# Substitutions in a minibinder against a SPOR domain-containing protein

Target, a SPOR domain-containing protein: MTKYILVLYMCSMLSNNCPSSHYPGYQFETHTSCVEYGYRLAYGTFKNLEEMEEFEQEYIENSKIVVKFECKEINVPKPIVPPAKPKTNA

Starting binder, 88 residues: SYDYLLQILFGPISEEGKKRIVELNKEAIKVVKKYKKKTVEELDEEEVKREFQKLLEKYASEDVSIENAQTILQMNFFILMFLVKIKQ

The predicted pose of the binder on its target:
């Protein structure tokens, strides 16, 4: 069964480096829903940076901070009847 | 304004919901500030998640869905992980 996971990256385009990534842990049924949430979380994260002293406006501008994301396709095994005890292996 | 930002992020929410989201974010920032000086090796991510779970339980309400509260907490967790990792 095809699902999508969201992975975010915080990057400096000055150094061309993305020192951290974040996986929120959600699985999405469609690529579109993953992308829509990705834009929301990336934009919200970027705007929230200013609440931290490490992310003064000059630092953000000079380091060219940007939040990027991708939606990765994964395949999740389907549970087998009975529904109370899902199969965990092949 | 900040009201428009909240509508873009979360869709229509009540005035009480907006206030609760602002307060939730302020409390989540306090958690980030508490842990941001840890190294990657020192940081107990599960302890941070438990603190965020307490905030989720406190602030989720008729005016703030669990999903919207989780979005705020995910943003702040992501910022924390970045701050911890850039000090390596």

The site comprised a target helix running through Tyr37, Thr45 and Asn48, strands carrying Met10 and His22, and a loop from Met52 to Phe55. Binder helix 4 lay across it, assisted by helices 1 and 2. All structures and binding effects were computed, not measured. Below, substituted residues belong to the binder and their contact partners to the target.

Step 1. Y4W, I29R and T71M were introduced together. Tyr4 had no steady partner, Ile29 packed on target Glu51 and Met52, and Thr71 hydrogen-bonded to Tyr37. Computed binding went up, and this became the working design. Trp4 reached Tyr43, Arg29 kept the same neighbors, and Met71 packed on Tyr37 and Arg40. Added packing may have helped, though no substitution was isolated.

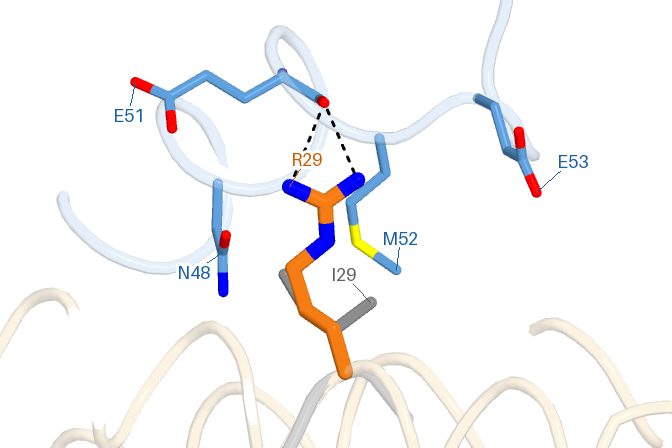
I29R with target Asn48, Glu51, Met52 and Glu53 (old side chain gray, new orange, target blue). Throughout, dashed lines are the polar contacts of just the one model drawn; some don't hold up in repeat predictions, and the text doesn't count them.

Step 2. W4I, F78H and L83V altered the contact with target Tyr43, a phenyl ring lying against the strands, and a leucine on Glu54 and Phe55. Computed binding went down. Ile4 lost Tyr43, Val83 lost Glu54, and His78 lost Thr45 and Val67 while hydrogen-bonding to Ser20. The new bond probably could not repay the lost packing.

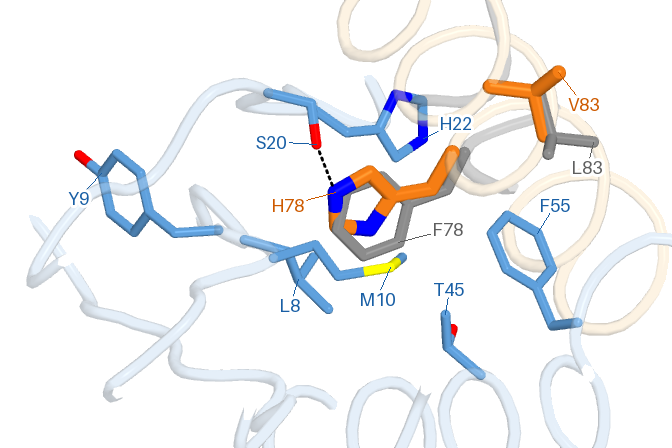
F78H and L83V with target Met10, Ser20, His22, Thr45 and Phe55.

Step 3. N25I, K33N and M81L replaced a hydrogen-bond partner of target Asn48, a salt-bridge partner of Glu53, and a methionine grazing Ser20. The variant went down in computed binding. Ile25 and Asn33 had no steady partners and Leu81 remained peripheral, suggesting that the missing polar contacts mattered.

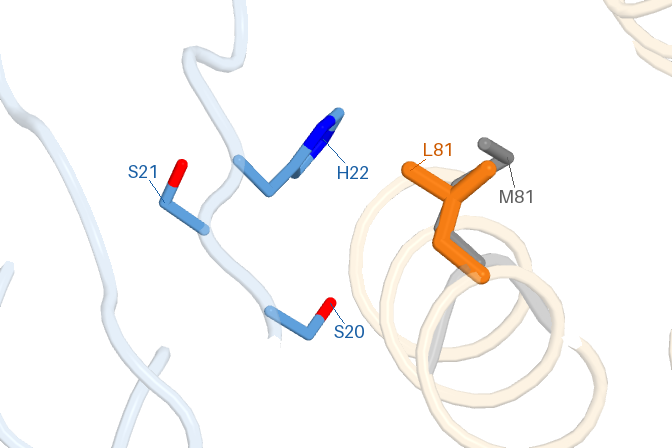
M81L with target Ser20, Ser21 and His22.

Step 4. M75Q changed a helix 4 residue that packed on target Leu41, Gly44 and Thr45. Computed binding went up, and the substitution joined the working design. Gln75 retained Gly44 and Thr45 and hydrogen-bonded to Asn48, whose backbone also bonded to binder Arg29. An amide of similar length to methionine apparently suited this partly polar face.

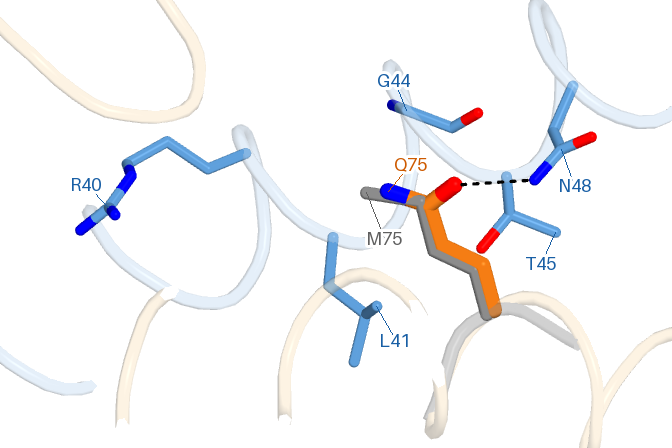
M75Q with target Leu41, Gly44, Thr45 and Asn48.

Step 5. I86W enlarged a residue near the end of helix 4 that only brushed target Pro19 and Tyr59. This sent computed binding down. Trp86 packed on Pro19, and the contacts did not explain the decline.

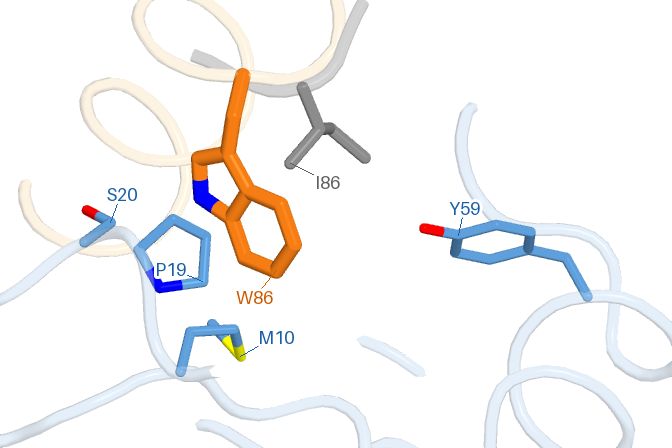
I86W with target Pro19 and Tyr59.

Step 6. L5V and I79V shortened Leu5, on target Tyr43 and Lys47, and Ile79, amid Thr45, Asn48, Leu49, Met52 and Phe55. Computed binding went down. Val5 kept its partners, but Val79 held only Leu49 and Met52, probably leaving this largely hydrophobic pocket underfilled.

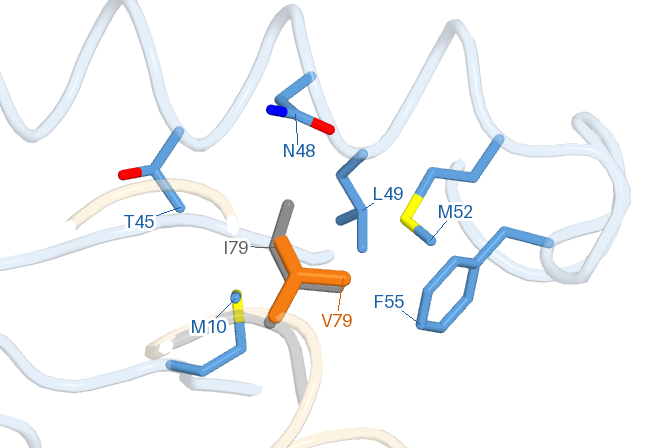
I79V with target Thr45, Asn48, Leu49, Met52 and Phe55.

Step 7. R29V and F82I came next. Arg29 by now hydrogen-bonded to target Asn48, while Phe82 packed on Met10, Pro19, Ser20 and Phe55. With the pair, computed binding went down. Val29 could not supply those bonds, binder Gln75 also released Asn48, and Ile82 lost Pro19 and Ser20. Either substitution could have been responsible.

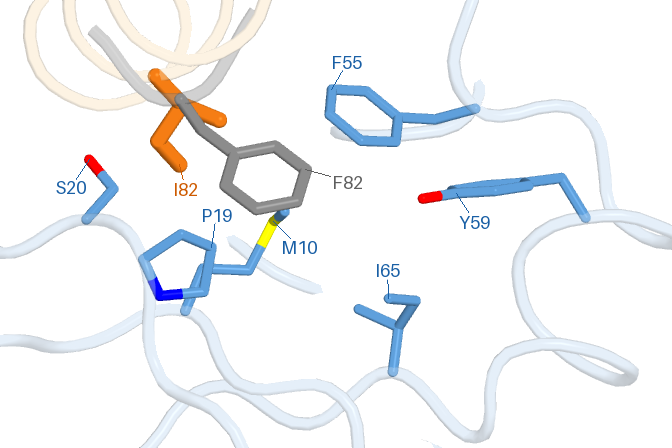
F82I with target Met10, Pro19, Ser20 and Phe55.

Step 8. Q74D placed a shorter, acidic side chain where glutamine had hydrogen-bonded to target His22 and packed on Pro24 and Leu41. Computed binding went down. Asp74 bonded to Tyr26 instead, and binder Gln70 lost its own bond there. Aspartate may have been too short for His22 and competed for Tyr26.

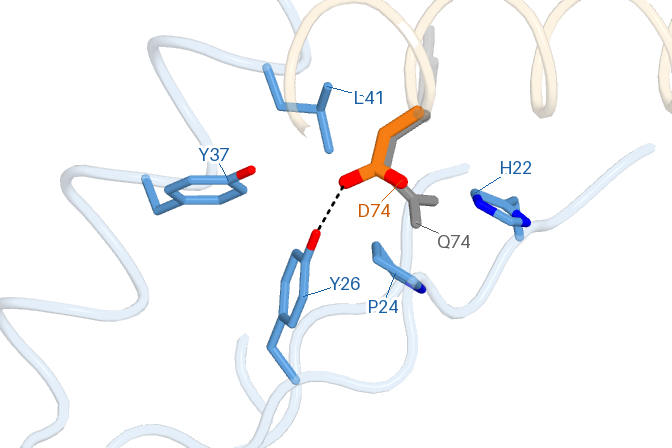
Q74D with target His22, Pro24, Tyr26 and Leu41.

Step 9. N76F put an aromatic ring at a position in faint contact with target Asn48. Here computed binding went down. Phe76 packed on Asn48, but binder Asn25 and Arg29 lost their hydrogen bonds to it, suggesting that the ring crowded a polar network.

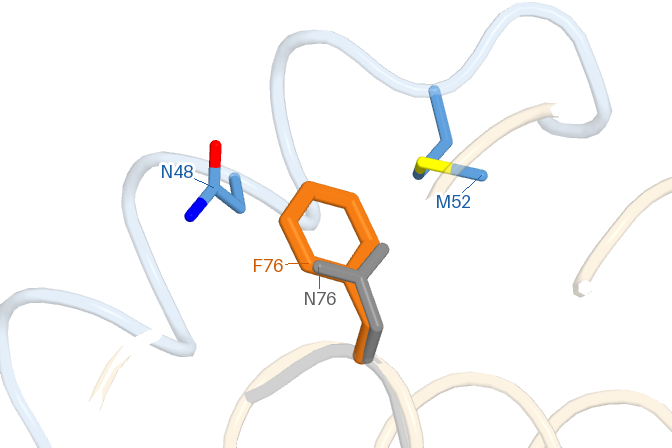
N76F with target Asn48 and Met52.

Step 10. W4Y, F10G and Q75R were combined. Trp4 now only grazed target Tyr43, Phe10 had no steady partner, and Gln75 bonded to Asn48. Computed binding stayed about level, so the working design was kept. The binder shifted: Tyr4 packed on Tyr43 and Lys47 in place of binder Leu5, Gly10 stayed free, and Arg75 touched Asn48 without hydrogen-bonding. Gains and losses may have cancelled.

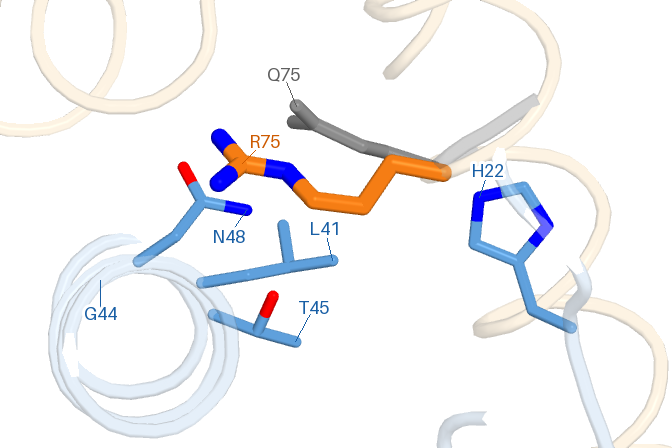
Q75R with target Gly44, Thr45 and Asn48, the old binder laid onto the new pose.

Step 11. L5K, F78L and L83F altered residues lying, respectively, on target Tyr43 and Lys47, on the strands, and on Glu54 and Phe55. Together they took computed binding down. Lys5 sat near the like-charged Lys47, Leu78 lost Tyr9 and Val67, and Phe83 kept its neighbors. Repulsion and thinner packing were both plausible causes.

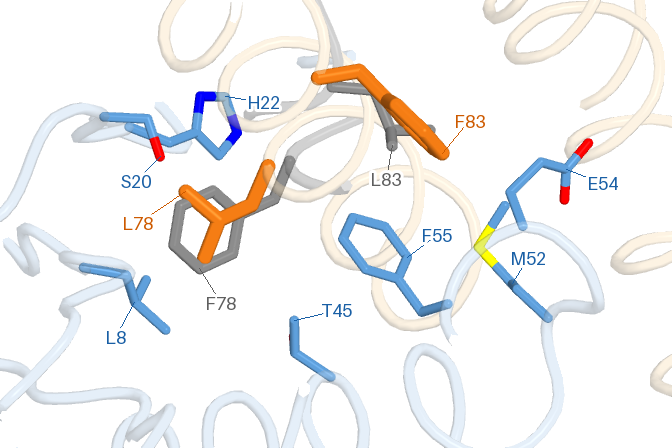
F78L and L83F with target Leu8, His22, Thr45, Glu54 and Phe55.

Step 12. F10K and K36S replaced the unengaged loop phenylalanine and a helix 2 lysine salt-bridged to target Glu54. Computed binding went up sharply, giving a new working design. Lys10 packed on Tyr26 and Tyr37, and Ser36 hydrogen-bonded to Glu54. Helix 1 resettled, with binder Trp4 gaining Gly44, Lys47 and Asn48 as Leu5 and Leu9 of the binder lost contacts. Lysine's long chain can lie well against aromatic rings, but the substitutions' contributions were not separated.

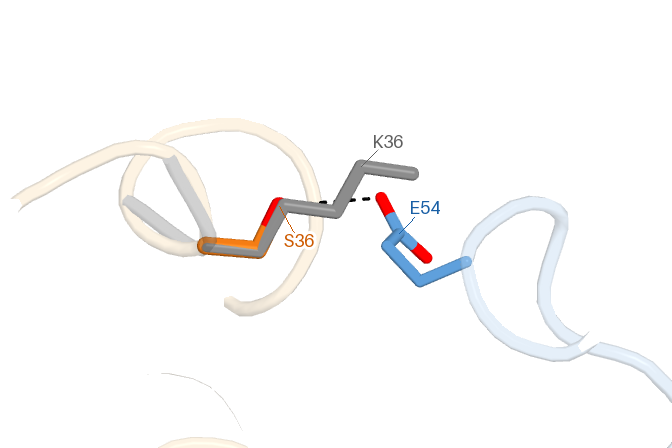
K36S with target Glu54, the old binder laid onto the new pose.

Step 13. Q75R and F82H changed Gln75, now hydrogen-bonded to target Thr45 and Asn48, and Phe82, seated among Met10, Cys11, Pro19, Phe55 and Ile65. Computed binding went down steeply. Arg75 made neither bond, and His82 lost Cys11 and Ile65 while bonding to Tyr59. A polar ring probably suited this hydrophobic pocket poorly, although Arg75 may have contributed.

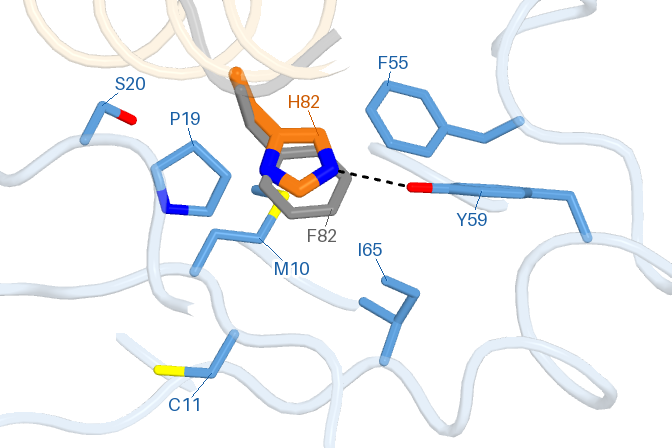
F82H with target Met10, Cys11, Pro19, Phe55, Tyr59 and Ile65.

Step 14. K10R and M71S altered two residues packed on target Tyr26 and Tyr37, and F82W enlarged the ring beside Met10 and Phe55. Computed binding went down. Arg10 kept both tyrosines, whereas Ser71 scarcely reached them; Trp82 added Ser12 and a hydrogen bond to Tyr59. Lost packing at position 71 or crowding at 82 may have outweighed those additions.

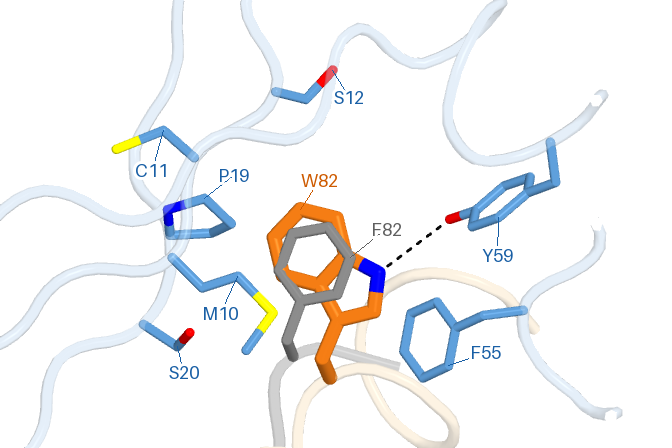
F82W with target Met10, Ser12, Pro19, Phe55 and Tyr59.

Step 15. I79Y introduced a phenol ring where isoleucine packed among target Met10, Thr45, Asn48, Leu49, Met52 and Phe55. On its own, it brought computed binding down. Tyr79 kept these partners and hydrogen-bonded to the backbone of Thr45 and Leu49, but helix 1 contacts rearranged. The extra bulk may have disturbed the binder's seating.

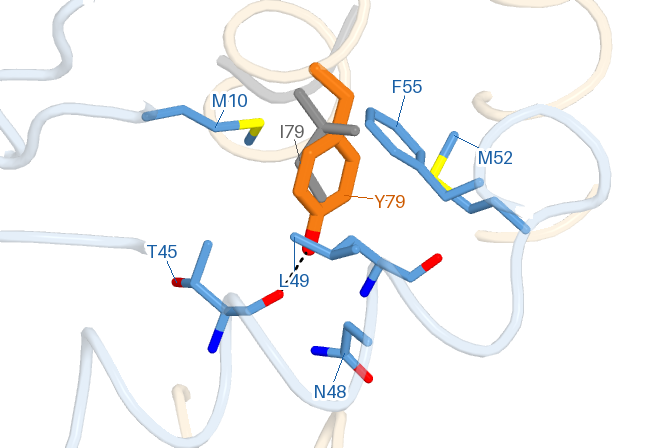
I79Y with target Met10, Thr45, Leu49, Met52 and Phe55.

Step 16. E67V and L83Y lay toward opposite ends of helix 4, where Glu67 hydrogen-bonded to target Tyr26 and Leu83 packed on Glu54 and Phe55. Computed binding went far down. The variant could not be placed on the target with confidence, so its contacts offered no explanation.

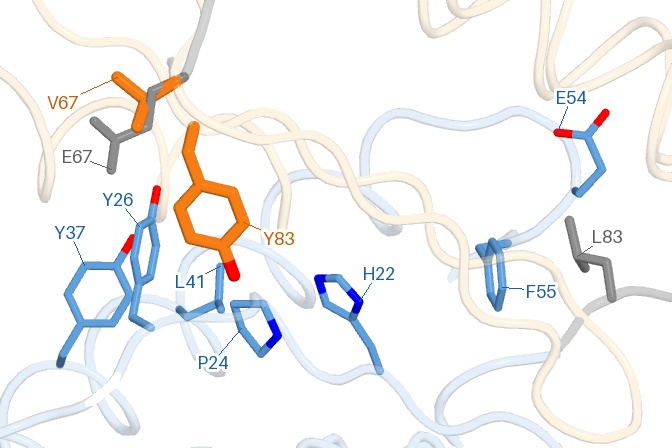
L83Y and E67V with target Tyr26, Glu54 and Phe55, the variant laid onto the earlier design's pose.

Step 17. E67T alone changed the glutamate bonded to target Tyr26. Computed binding hardly moved, and the working design stood. Thr67 packed on Tyr26 without a hydrogen bond. That bond therefore seemed dispensable, and its loss alone was unlikely to explain step 16.

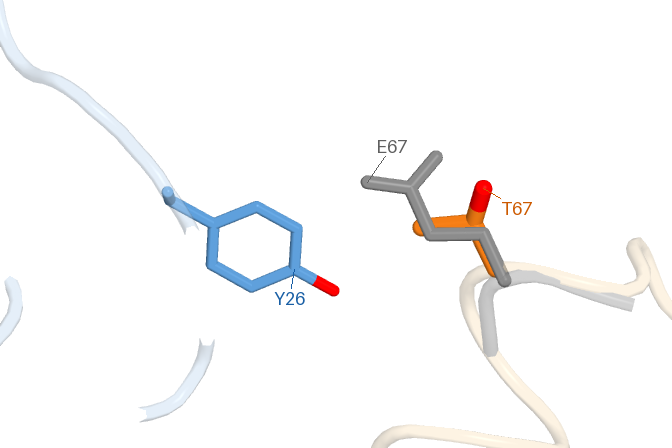
E67T with target Tyr26.

Step 18. M71L, I79Y and L83F replaced the methionine on target Tyr26 and Tyr37, the isoleucine beside Leu49, and the leucine on Glu54 and Phe55. Computed binding went down by a wide margin. Leu71 only skimmed the tyrosines, Tyr79 lost Phe55, and Phe83 kept its partners. The drop exceeded that with I79Y alone, suggesting an added cost from Leu71, Phe83 or both.

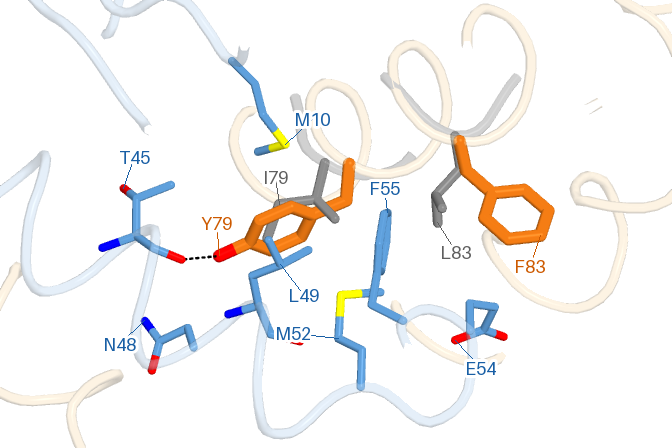
I79Y and L83F with target Thr45, Leu49, Met52, Glu54 and Phe55.

Step 19. I8V, E67R and F82L changed Ile8, against target Tyr37, Arg40 and Leu41; Glu67, on Tyr26; and the ring in the Met10 pocket. Computed binding went down markedly. Val8 kept its contacts and Arg67 only packed on Tyr26, while Leu82 touched just Met10 and Ser20. The underfilled pocket was a likely cause, though charge reversal at position 67 could have contributed.

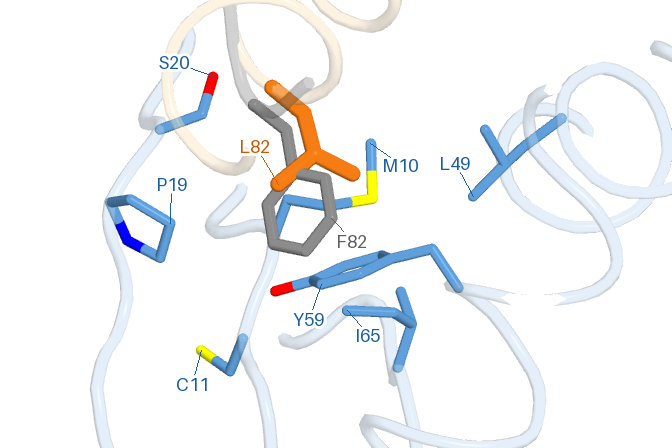
F82L with target Met10, Cys11, Pro19, Ser20 and Ile65.

The best design was that of step 12, carrying Y4W, F10K, I29R, K36S, T71M and M75Q. Its interface was predicted with confidence, and its computed binding was far above that of the start.

Final binder: SYDWLLQILKGPISEEGKKRIVELNKEARKVVKKYSKKTVEELDEEEVKREFQKLLEKYASEDVSIENAQMILQQNFFILMFLVKIKQ

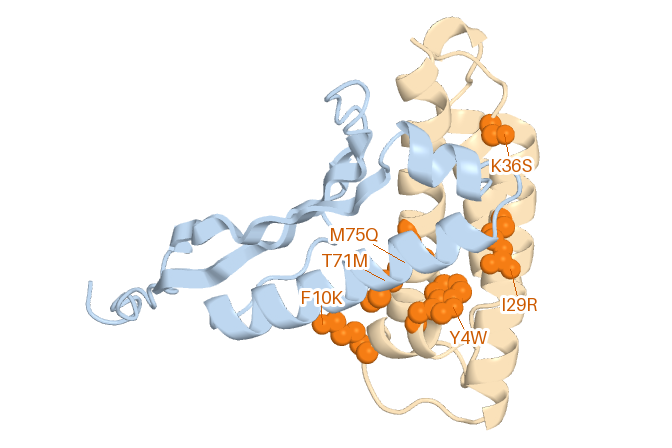
The final complex, target pale blue and binder pale orange, with side chains differing from the start as orange spheres.

The predictions favored a closely fitted hydrophobic core on binder helix 4: Phe78 against the target strands, Ile79 beside target Leu49 and Met52, Phe82 between target Met10 and Phe55, and Leu83 alongside. Every variant altering this core fared worse, although most carried other substitutions too.

Around the core, they favored polar partners for target Asn48, namely binder Gln75, Asn25, Arg29 and Asn76, and glutamine over aspartate at position 74. The favored periphery placed binder Lys10 and Met71 on target Tyr26 and Tyr37, binder Trp4 along the target helix, and binder Lys33 and Ser36 against target Glu53 and Glu54; these were supported only in combination. Position 67 tolerated threonine.

The predictions argued against bulky aromatics at binder positions 76, 79 and 86 and, less directly, against smaller or more polar core residues and positive charge beside target Lys47.